# Exploring a minibinder's interface with a bacterial L,D-TPase domain

The target is a bacterial L,D-TPase catalytic domain-containing protein, or one domain of it: MKNIAWLVLPVSLLALACKGNNALPAAASIDSIVVYKSKRIMQVYQNKQLLKTYDIALGENPIGHKQYEGDRRTPEGLYYIHDKNPNSTCHKNLGISYPNDADRQHANTLGKPTGGDIKIHGLPNGQGYIGKLHTASDWTYGCIAVTDEEIDELYAHTPVGIPINILP

The starting minibinder is: MDEAIEFIAEVFAEILGEPELGKRAIAQLRKLSKKELESLKKLVQQYKENKDKLSKEEQEQAKKMILKTGVSLILRNNYKKENQ

A model of the two together, with the target as the first chain:
Amino acid sequence: MKNIAWLVLPVSLLALACKGNNALPAAASIDSIVVYKSKRIMQVYQNKQLLKTYDIALGENPIGHKQYEGDRRTPEGLYYIHDKNPNSTCHKNLGISYPNDADRQHANTLGKPTGGDIKIHGLPNGQGYIGKLHTASDWTYGCIAVTDEEIDELYAHTPVGIPINILP
Amino acid sequence: MDEAIEFIAEVFAEILGEPELGKRAIAQLRKLSKKELESLKKLVQQYKENKDKLSKEEQEQAKKMILKTGVSLILRNNYKKENQ
């Protein structure tokens, strides 16, 4: 007669905490990005599946939507990755499509230029050794900063044209 | 000036366990003007003068603030230089 007790192995050994999202899968293609400014995180998706969460730094004026050139605020709203540059002063970058039509209208009511060149980028060239410590403060002029290794990964997996939604 | 920078190297080595990072950070901080380093110098001086009156947790928070300030100065200085 079979002993029922040894037929049921605990599954806890197989339920390992597989939360180590160290690297994106080689075949991953990011199709959507969501930034939570208040949380200082950026989340990347493929087919509505969360692939990875990055810790980020923002502009020195991190609260509120960018109003004009030089205000050091990070934009809020829906934008697109509109270009990529592998040779940046901050390692590599992905260009964000700031300003949009609403941004241009608003800056016009203020009589001020919108600014531009808002990117997701690495660390200043020569400073990559700082790594994740860079998030100790918000230090950009409005760009979104990640580590050099993180922008390498994002660059490899991010097609031009995908949406980025930057939330408060 | 040199006292504050040397102390920051000790903080880097202690908190990060990475002496090489301390050396690179010192090299960067030595490039900054006296004005740019003023707030960092004040933080280090305040810590050194008061550390015996601080709890372990308060000492760690003070050292983290010094580290954050130093890293921020290095990043902002190099970012400013590249965007002029």
């Amino acid at each position: 007669m079979k002993n029922i007790a040894w037929l049921v192995l605990p599954v806890s050994l197989l339920a390992l905490a597989c939360k180590g999202n160290n690297a994106l899968p080689a075949a991953a293609s990011i199709d959507s990005i969501v930034v939570y400014k208040s949380k200082r995180i950026m989340q990347v998706y493929q087919n509505k599946q969360l692939l990875k969460t990055y810790d980020i730094a923002l502009g020195e004026n991190p609260i509120g939507h960018k109003q004009y050139e030089g205000d050091r605020r990070t934009p809020e709203g829906l934008y697109y990755i509109h270009d990529k540059n592998p040779n940046s002063t901050c390692h590599k970058n992905l260009g964000i499509s700031y300003p949009n039509d609403a941004d241009r209208q608003h800056a016009n009511t203020l009589g001020k230029p919108t600014g531009g060149d808002i990117k997701i980028h690495g660390l200043p060239n020569g400073q990559g050794y700082i790594g994740k410590l860079h998030t100790a403060s918000d230090w950009t002029y409005g760009c979104i900063a990640v580590t050099d290794e993180e922008i390498d990964e994002l660059y490899a997996h991010t097609p031009v044209g995908i949406p980025i939604n930057i939330l408060p | 000036m040199d006292e504050a920078i040397e102390f920051i190297a000790e903080v880097f080595a202690e908190i990060l366990g990475e002496p090489e990072l301390g050396k690179r950070a010192i090299a960067q901080l030595r490039k900054l003007s006296k004005k740019e380093l003023e707030s960092l110098k004040k933080l280090v001086q305040q810590y050194k003068e008061n550390k015996d009156k601080l709890s372990k947790e308060e000492q760690e928070q003070a050292k983290k603030m010094i580290l954050k300030t130093g890293v921020s100065l290095i990043l902002r200085n190099n970012y400013k230089k590249e965007n002029q």

The target site combines a short helix, bearing Tyr129, Ile130, Leu133 and His134, with loops that include Thr89, Pro124, Gln127 and Trp139. The starting binder meets it mainly through helix 4, with further contacts from helices 1 and 2.

Every structure and effect on binding described here is computed, not measured. Each variant makes substitutions in the current lead, the best binder so far, and is compared with it.

## 1. What does Val71His/Leu75Asp do?

In binder helix 4, Val71 touches target Leu133, while Leu75 sits among target Pro124, Ile130, His134 and Trp139. The variant ranks far lower and is dropped. No reliable complex is predicted. Burying polar groups against this largely hydrophobic surface is probably costly, though the two effects cannot be separated.

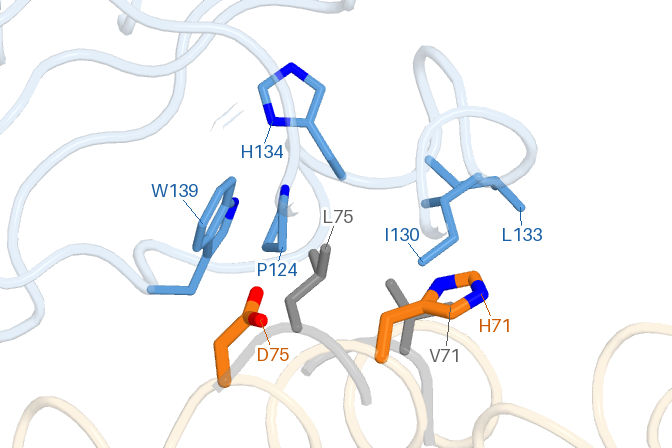
Val71His/Leu75Asp laid onto the earlier pose, with old side chains gray, new ones orange, and target Pro124, Ile130, Leu133, His134 and Trp139 blue. The close-ups each come from a single predicted structure, whose polar contacts are dashed; the text follows the consensus of the predictions, so the two can differ.

## 2. How does Leu21Val/Asn78Arg fare?

Binder Leu21, in helix 2, rests against target Tyr129. Asn78, in helix 4, touches target Pro124 and hydrogen-bonds to Gln127. The pair is predicted to be harmless, but brings no gain and is not kept. Both new residues preserve the packing, and arginine bonds to the target's Asn125 backbone instead, perhaps an even trade.

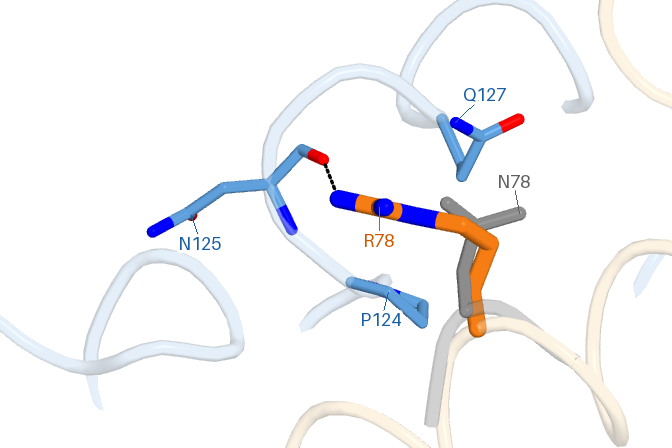
Asn78Arg beside target Pro124, Asn125 and Gln127.

## 3. What follows from Leu75Gln?

Binder Leu75 occupies the pocket formed by target Pro124, Ile130, His134 and Trp139. Computed binding goes down sharply, so leucine stays. The variant has no dependable docking position. Glutamine is similar in size, which suggests that its polarity is the problem.

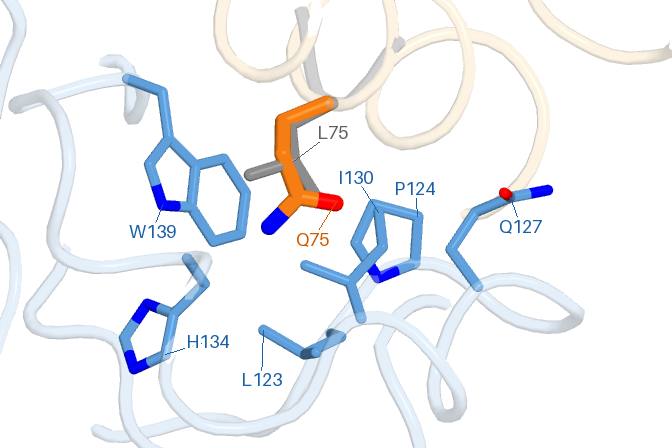
Leu75Gln laid onto the earlier pose, among target Pro124, Ile130, His134 and Trp139.

## 4. Does Glu82Ser change anything?

Binder Glu82, near the end of helix 4, lies against target Thr89. The variant ranks about level, and the current lead stands. Serine still touches Thr89, although the binder shifts. Glutamate's charge seems to contribute little here.

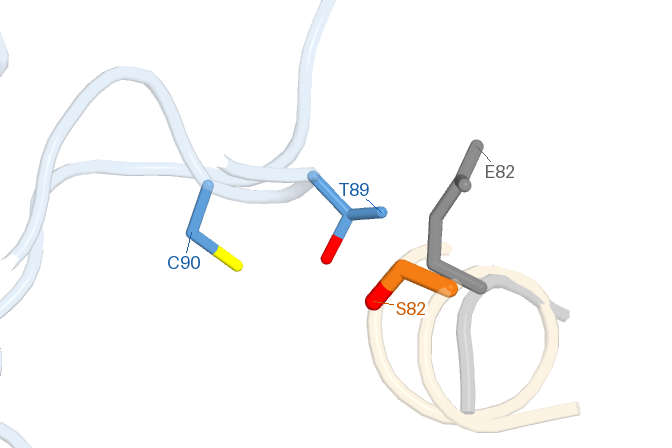
Glu82Ser near target Thr89 and Cys90.

## 5. What comes of Leu21Phe/Asn78Tyr?

Aromatic rings replace binder Leu21, which touches target Tyr129, and Asn78, which meets target Pro124 and Gln127. Computed binding holds roughly steady, and neither is adopted. Phe21 stays on Tyr129, while Tyr78 leaves Gln127, hydrogen-bonds to target Thr89 and touches Cys90 and Pro124. Binder Phe12 gains contact, but Leu16 and Tyr79 lose packing, so gains and losses may cancel.

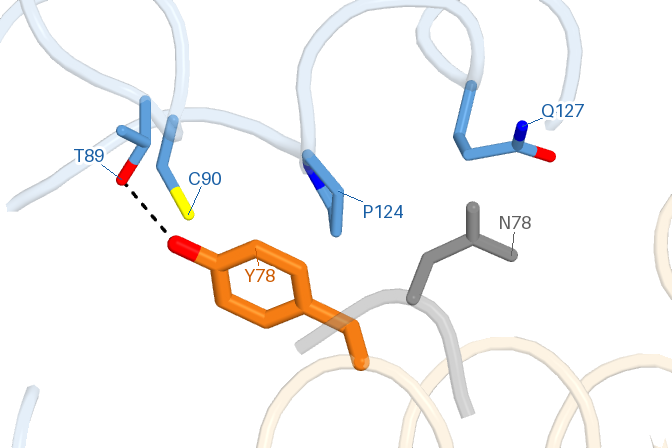
Asn78Tyr with target Thr89, Cys90, Pro124 and Gln127.

## 6. How does Leu75Phe compare?

This substitution enlarges binder Leu75, in the pocket by target Ile130 and Trp139, while keeping it hydrophobic. It is computed to be strongly unfavorable and is discarded. The ring keeps leucine's partners and also reaches target Leu123 and Gln127. However, binder Asn78 loses target Pro124, and binder Arg76 nears the like-charged target Arg72. The extra bulk probably disturbs how the helix sits.

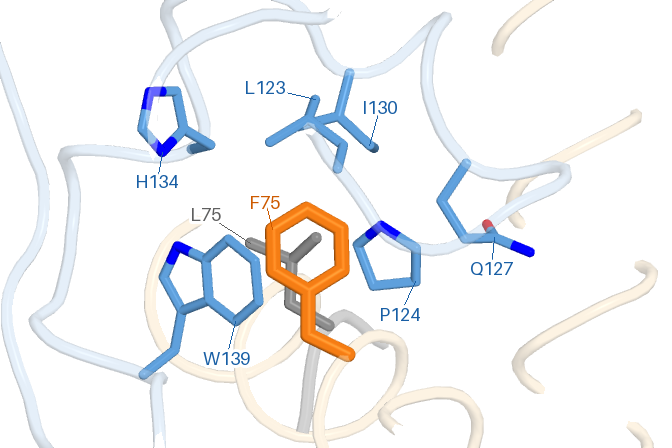
Leu75Phe among target Leu123, Pro124, Gln127, Ile130, His134 and Trp139.

## 7. What is the effect of Ile74Glu?

Binder Ile74, in helix 4, only grazes target Gln127, Tyr129 and Ile130. The variant ranks much lower, so isoleucine remains. Glu74 makes a backbone hydrogen bond with Gln127 and also bonds to Tyr129. These bonds may not repay the cost of drawing a charge out of water beside hydrophobic residues.

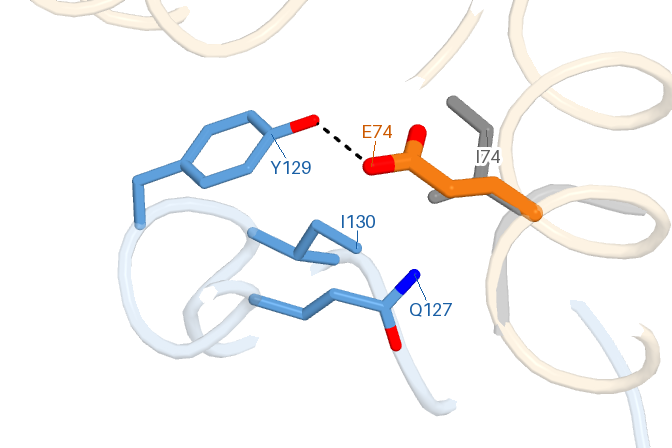
Ile74Glu beside target Gln127, Tyr129 and Ile130.

## 8. Where does Gln28Thr/Val71Tyr/Leu75Gly rank?

Binder Gln28, in helix 2, hydrogen-bonds to target Gln127, Val71 touches target Leu133, and Leu75 fills the pocket. The combination is predicted to be very harmful and is set aside. No trustworthy bound arrangement emerges. Emptying the pocket is a plausible cause, though the other substitutions may contribute.

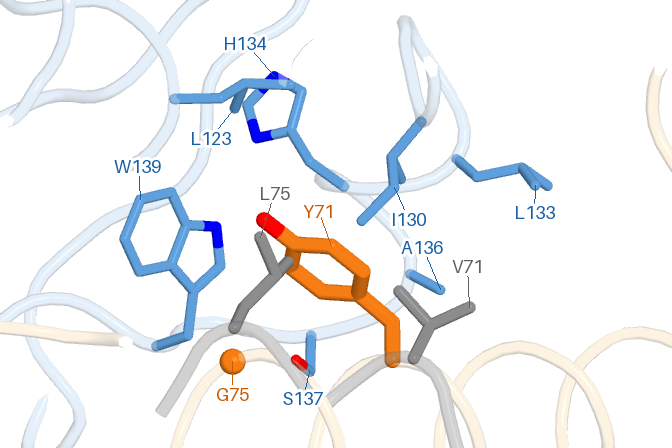
Val71Tyr/Leu75Gly near target Ile130, Leu133, His134 and Trp139.

## 9. What happens with Glu82Leu?

Binder Glu82, against target Thr89, gives way to a hydrophobic residue. Computed binding goes up, and this variant becomes the current lead. Leucine touches the same threonine, so the contacts alone do not explain the gain. Since serine made little difference, added nonpolar surface seems likelier than charge removal.

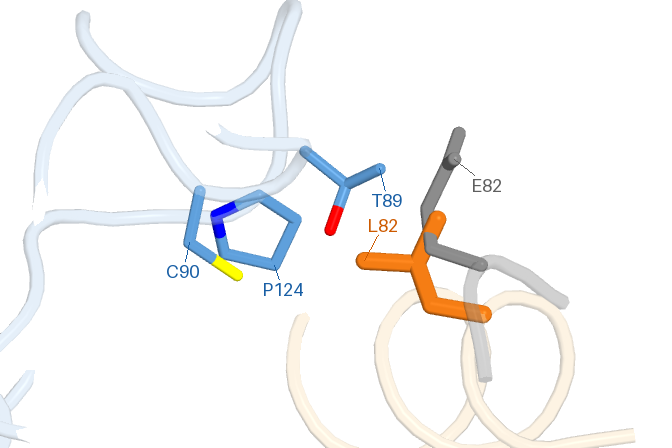
Glu82Leu with target Thr89, Cys90 and Pro124.

## 10. How does Arg76Ala/Tyr79Thr turn out?

In binder helix 4, Arg76 touches target Glu60 and Trp139 and hydrogen-bonds to the Asp138 backbone. Binder Tyr79 bonds to target His121 and nestles among Cys90, Trp139, Thr140 and Tyr141. The variant ranks far below the current lead and is rejected. The binder shifts, Ala76 makes no lasting contact, and Thr79 retains only Thr140 and Tyr141. The shorter side chains apparently lack the necessary reach.

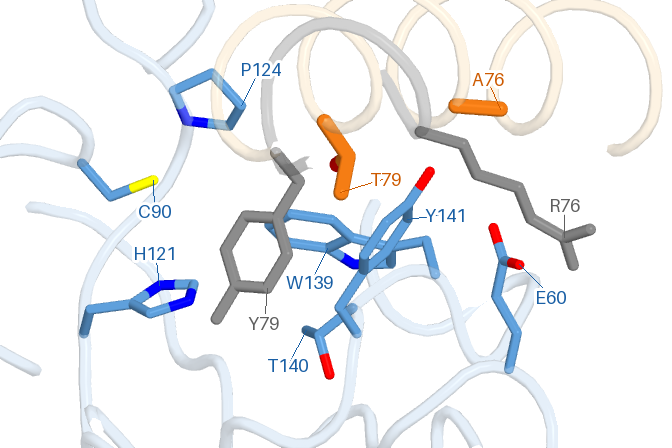
Arg76Ala/Tyr79Thr with target Glu60, Cys90, His121, Trp139, Thr140 and Tyr141.

## 11. What does Leu21Phe/Ala25Met/Asn78Thr do?

In binder helix 2, Leu21 touches target Tyr129 and Ala25 skims it. Binder Asn78 meets target Pro124 and Gln127. The set is predicted to be helpful and is carried forward whole. Phe21 now spans target Tyr129 and Leu133, Met25 only brushes Tyr129, and Thr78 keeps asparagine's contacts, including the Gln127 hydrogen bond. Binder Ile74 gains a backbone bond with Gln127, while binder Leu67 leaves Leu133. A closer fit around the target helix may be responsible, but no single substitution can take the credit.

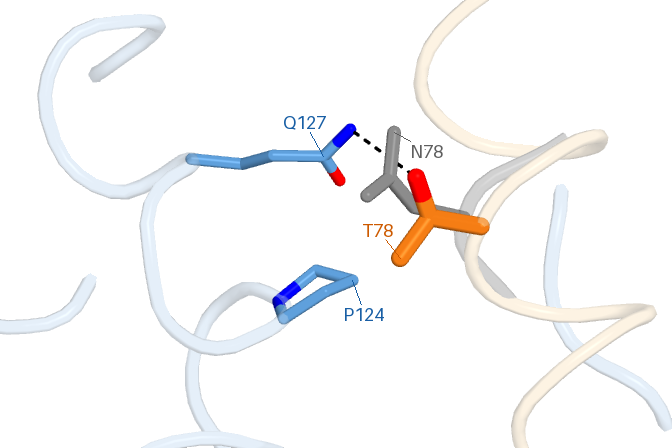
Asn78Thr beside target Pro124 and Gln127.

## 12. What comes of Gln28Asp/Lys80Ala?

Binder Gln28 hydrogen-bonds to target Gln127 and touches Tyr129. Lys80, in helix 4, scarcely reaches target Tyr141. The pair is computed to be favorable, and both join the current lead. Asp28 bonds to Tyr129 as well as Gln127, and Ala80 remains peripheral. Binder Met25 and Ile74 settle against target Tyr129 and Ile130, respectively. A short hydrogen-bond acceptor may draw helix 2 closer, although removing the lysine could also matter.

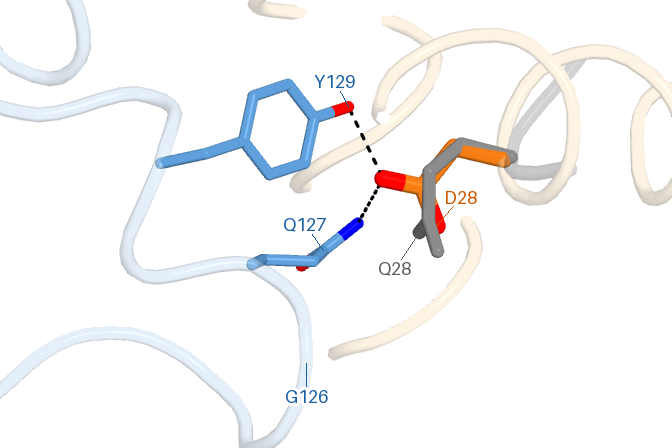
Gln28Asp near target Gly126, Gln127 and Tyr129.

## 13. How does Leu16Val/Phe21Tyr/Arg76Tyr fare?

Binder Leu16, in helix 1, touches target Leu133, and Phe21 spans target Tyr129 and Leu133. Binder Arg76 now forms a salt bridge with target Glu60 alongside its Asp138 bond. Computed binding goes down steeply, and the current lead is unchanged. Val16 loses steady contact, while Tyr21 adds target Ile130. Tyr76 still lies against Glu60 and Trp139 but lacks arginine's polar interactions, which probably explains part of the loss.

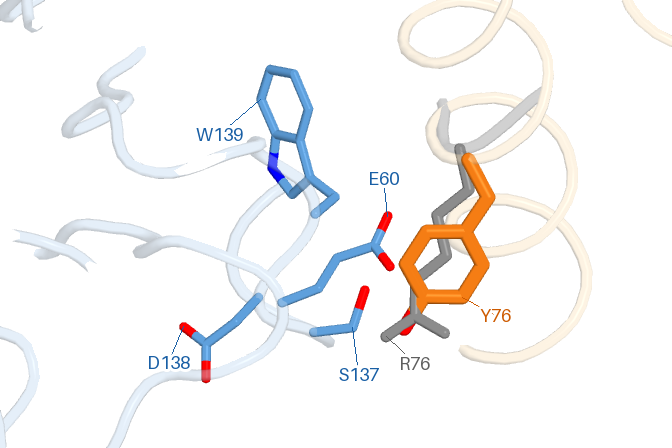
Arg76Tyr with the old binder laid onto the new pose, near target Glu60, Ser137, Asp138 and Trp139.

## 14. What follows from Arg76Pro?

Here only binder Arg76 changes, the partner of target Glu60, Asp138 and Trp139. The substitution is predicted to be harmful, so arginine is retained. Proline merely grazes Trp139. The missing salt bridge and hydrogen bond are likely causes, and proline may also strain the helix.

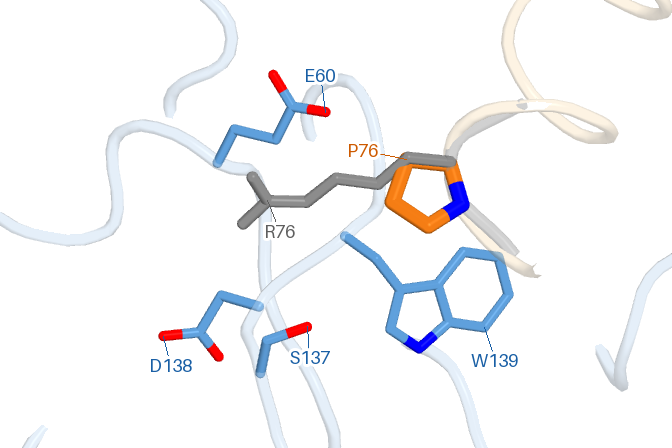
Arg76Pro beside target Glu60, Ser137, Asp138 and Trp139.

## 15. Where does Leu16Phe/Leu67Met/Ile74Leu rank?

Binder Leu16 touches target Leu133, while Leu67, in helix 4, has no stable partner. Binder Ile74 meets target Ile130 and has a backbone bond with Gln127. The variant ranks lower and is not kept. Phe16 loses steady contact, Met67 only skims Leu133, and Leu74 keeps the bond but loses Ile130. All remain hydrophobic, which suggests that shape matters too.

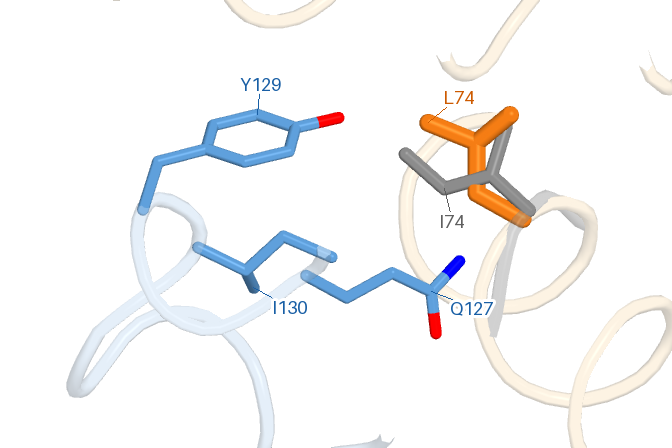
Ile74Leu with target Gln127, Tyr129 and Ile130.

## The resulting design

Variant 12 is the best overall. It carries Leu21Phe/Ala25Met/Gln28Asp/Asn78Thr/Lys80Ala/Glu82Leu, ranks far above the start and has a confidently predicted interface.

Its sequence is: MDEAIEFIAEVFAEILGEPEFGKRMIADLRKLSKKELESLKKLVQQYKENKDKLSKEEQEQAKKMILKTGVSLILRNTYAKLNQ

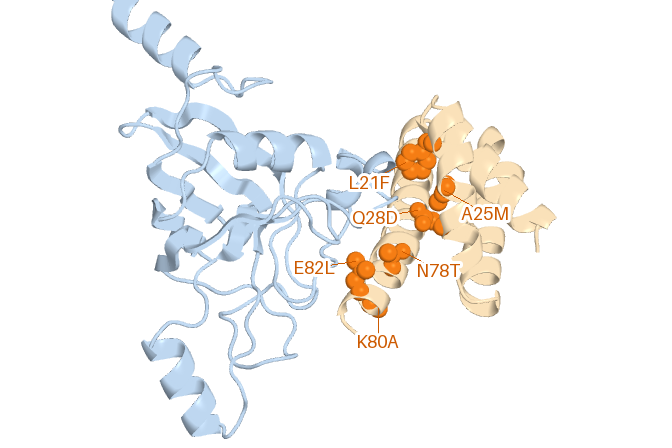
The whole final complex, with the target pale blue, the binder pale orange and side chains that differ from the start as orange spheres.

## What this target wants

The predictions favor an interface carried by binder helix 4. Position 75 wants a medium-sized hydrophobic residue, leucine, between target Pro124, Ile130, His134 and Trp139. Position 76 favors arginine's reach and charge toward target Glu60 and Asp138. Binder Tyr79 appears to suit the surface around target His121, though it is never changed alone. Leucine is preferred at 82, while 78 seems to tolerate varied polar residues.

On binder helix 2, the favored arrangement places Phe21 and Met25 against target Tyr129, with Asp28 bonding to target Gln127 and Tyr129. Support for these comes only from combined substitutions.

The predictions argue against polar or oversized residues at 75, and probably glycine too. They also disfavor glutamate at 74 and giving up Arg76. Added contacts alone are a poor guide, since both Leu75Phe and Ile74Glu make new ones while computed binding falls sharply.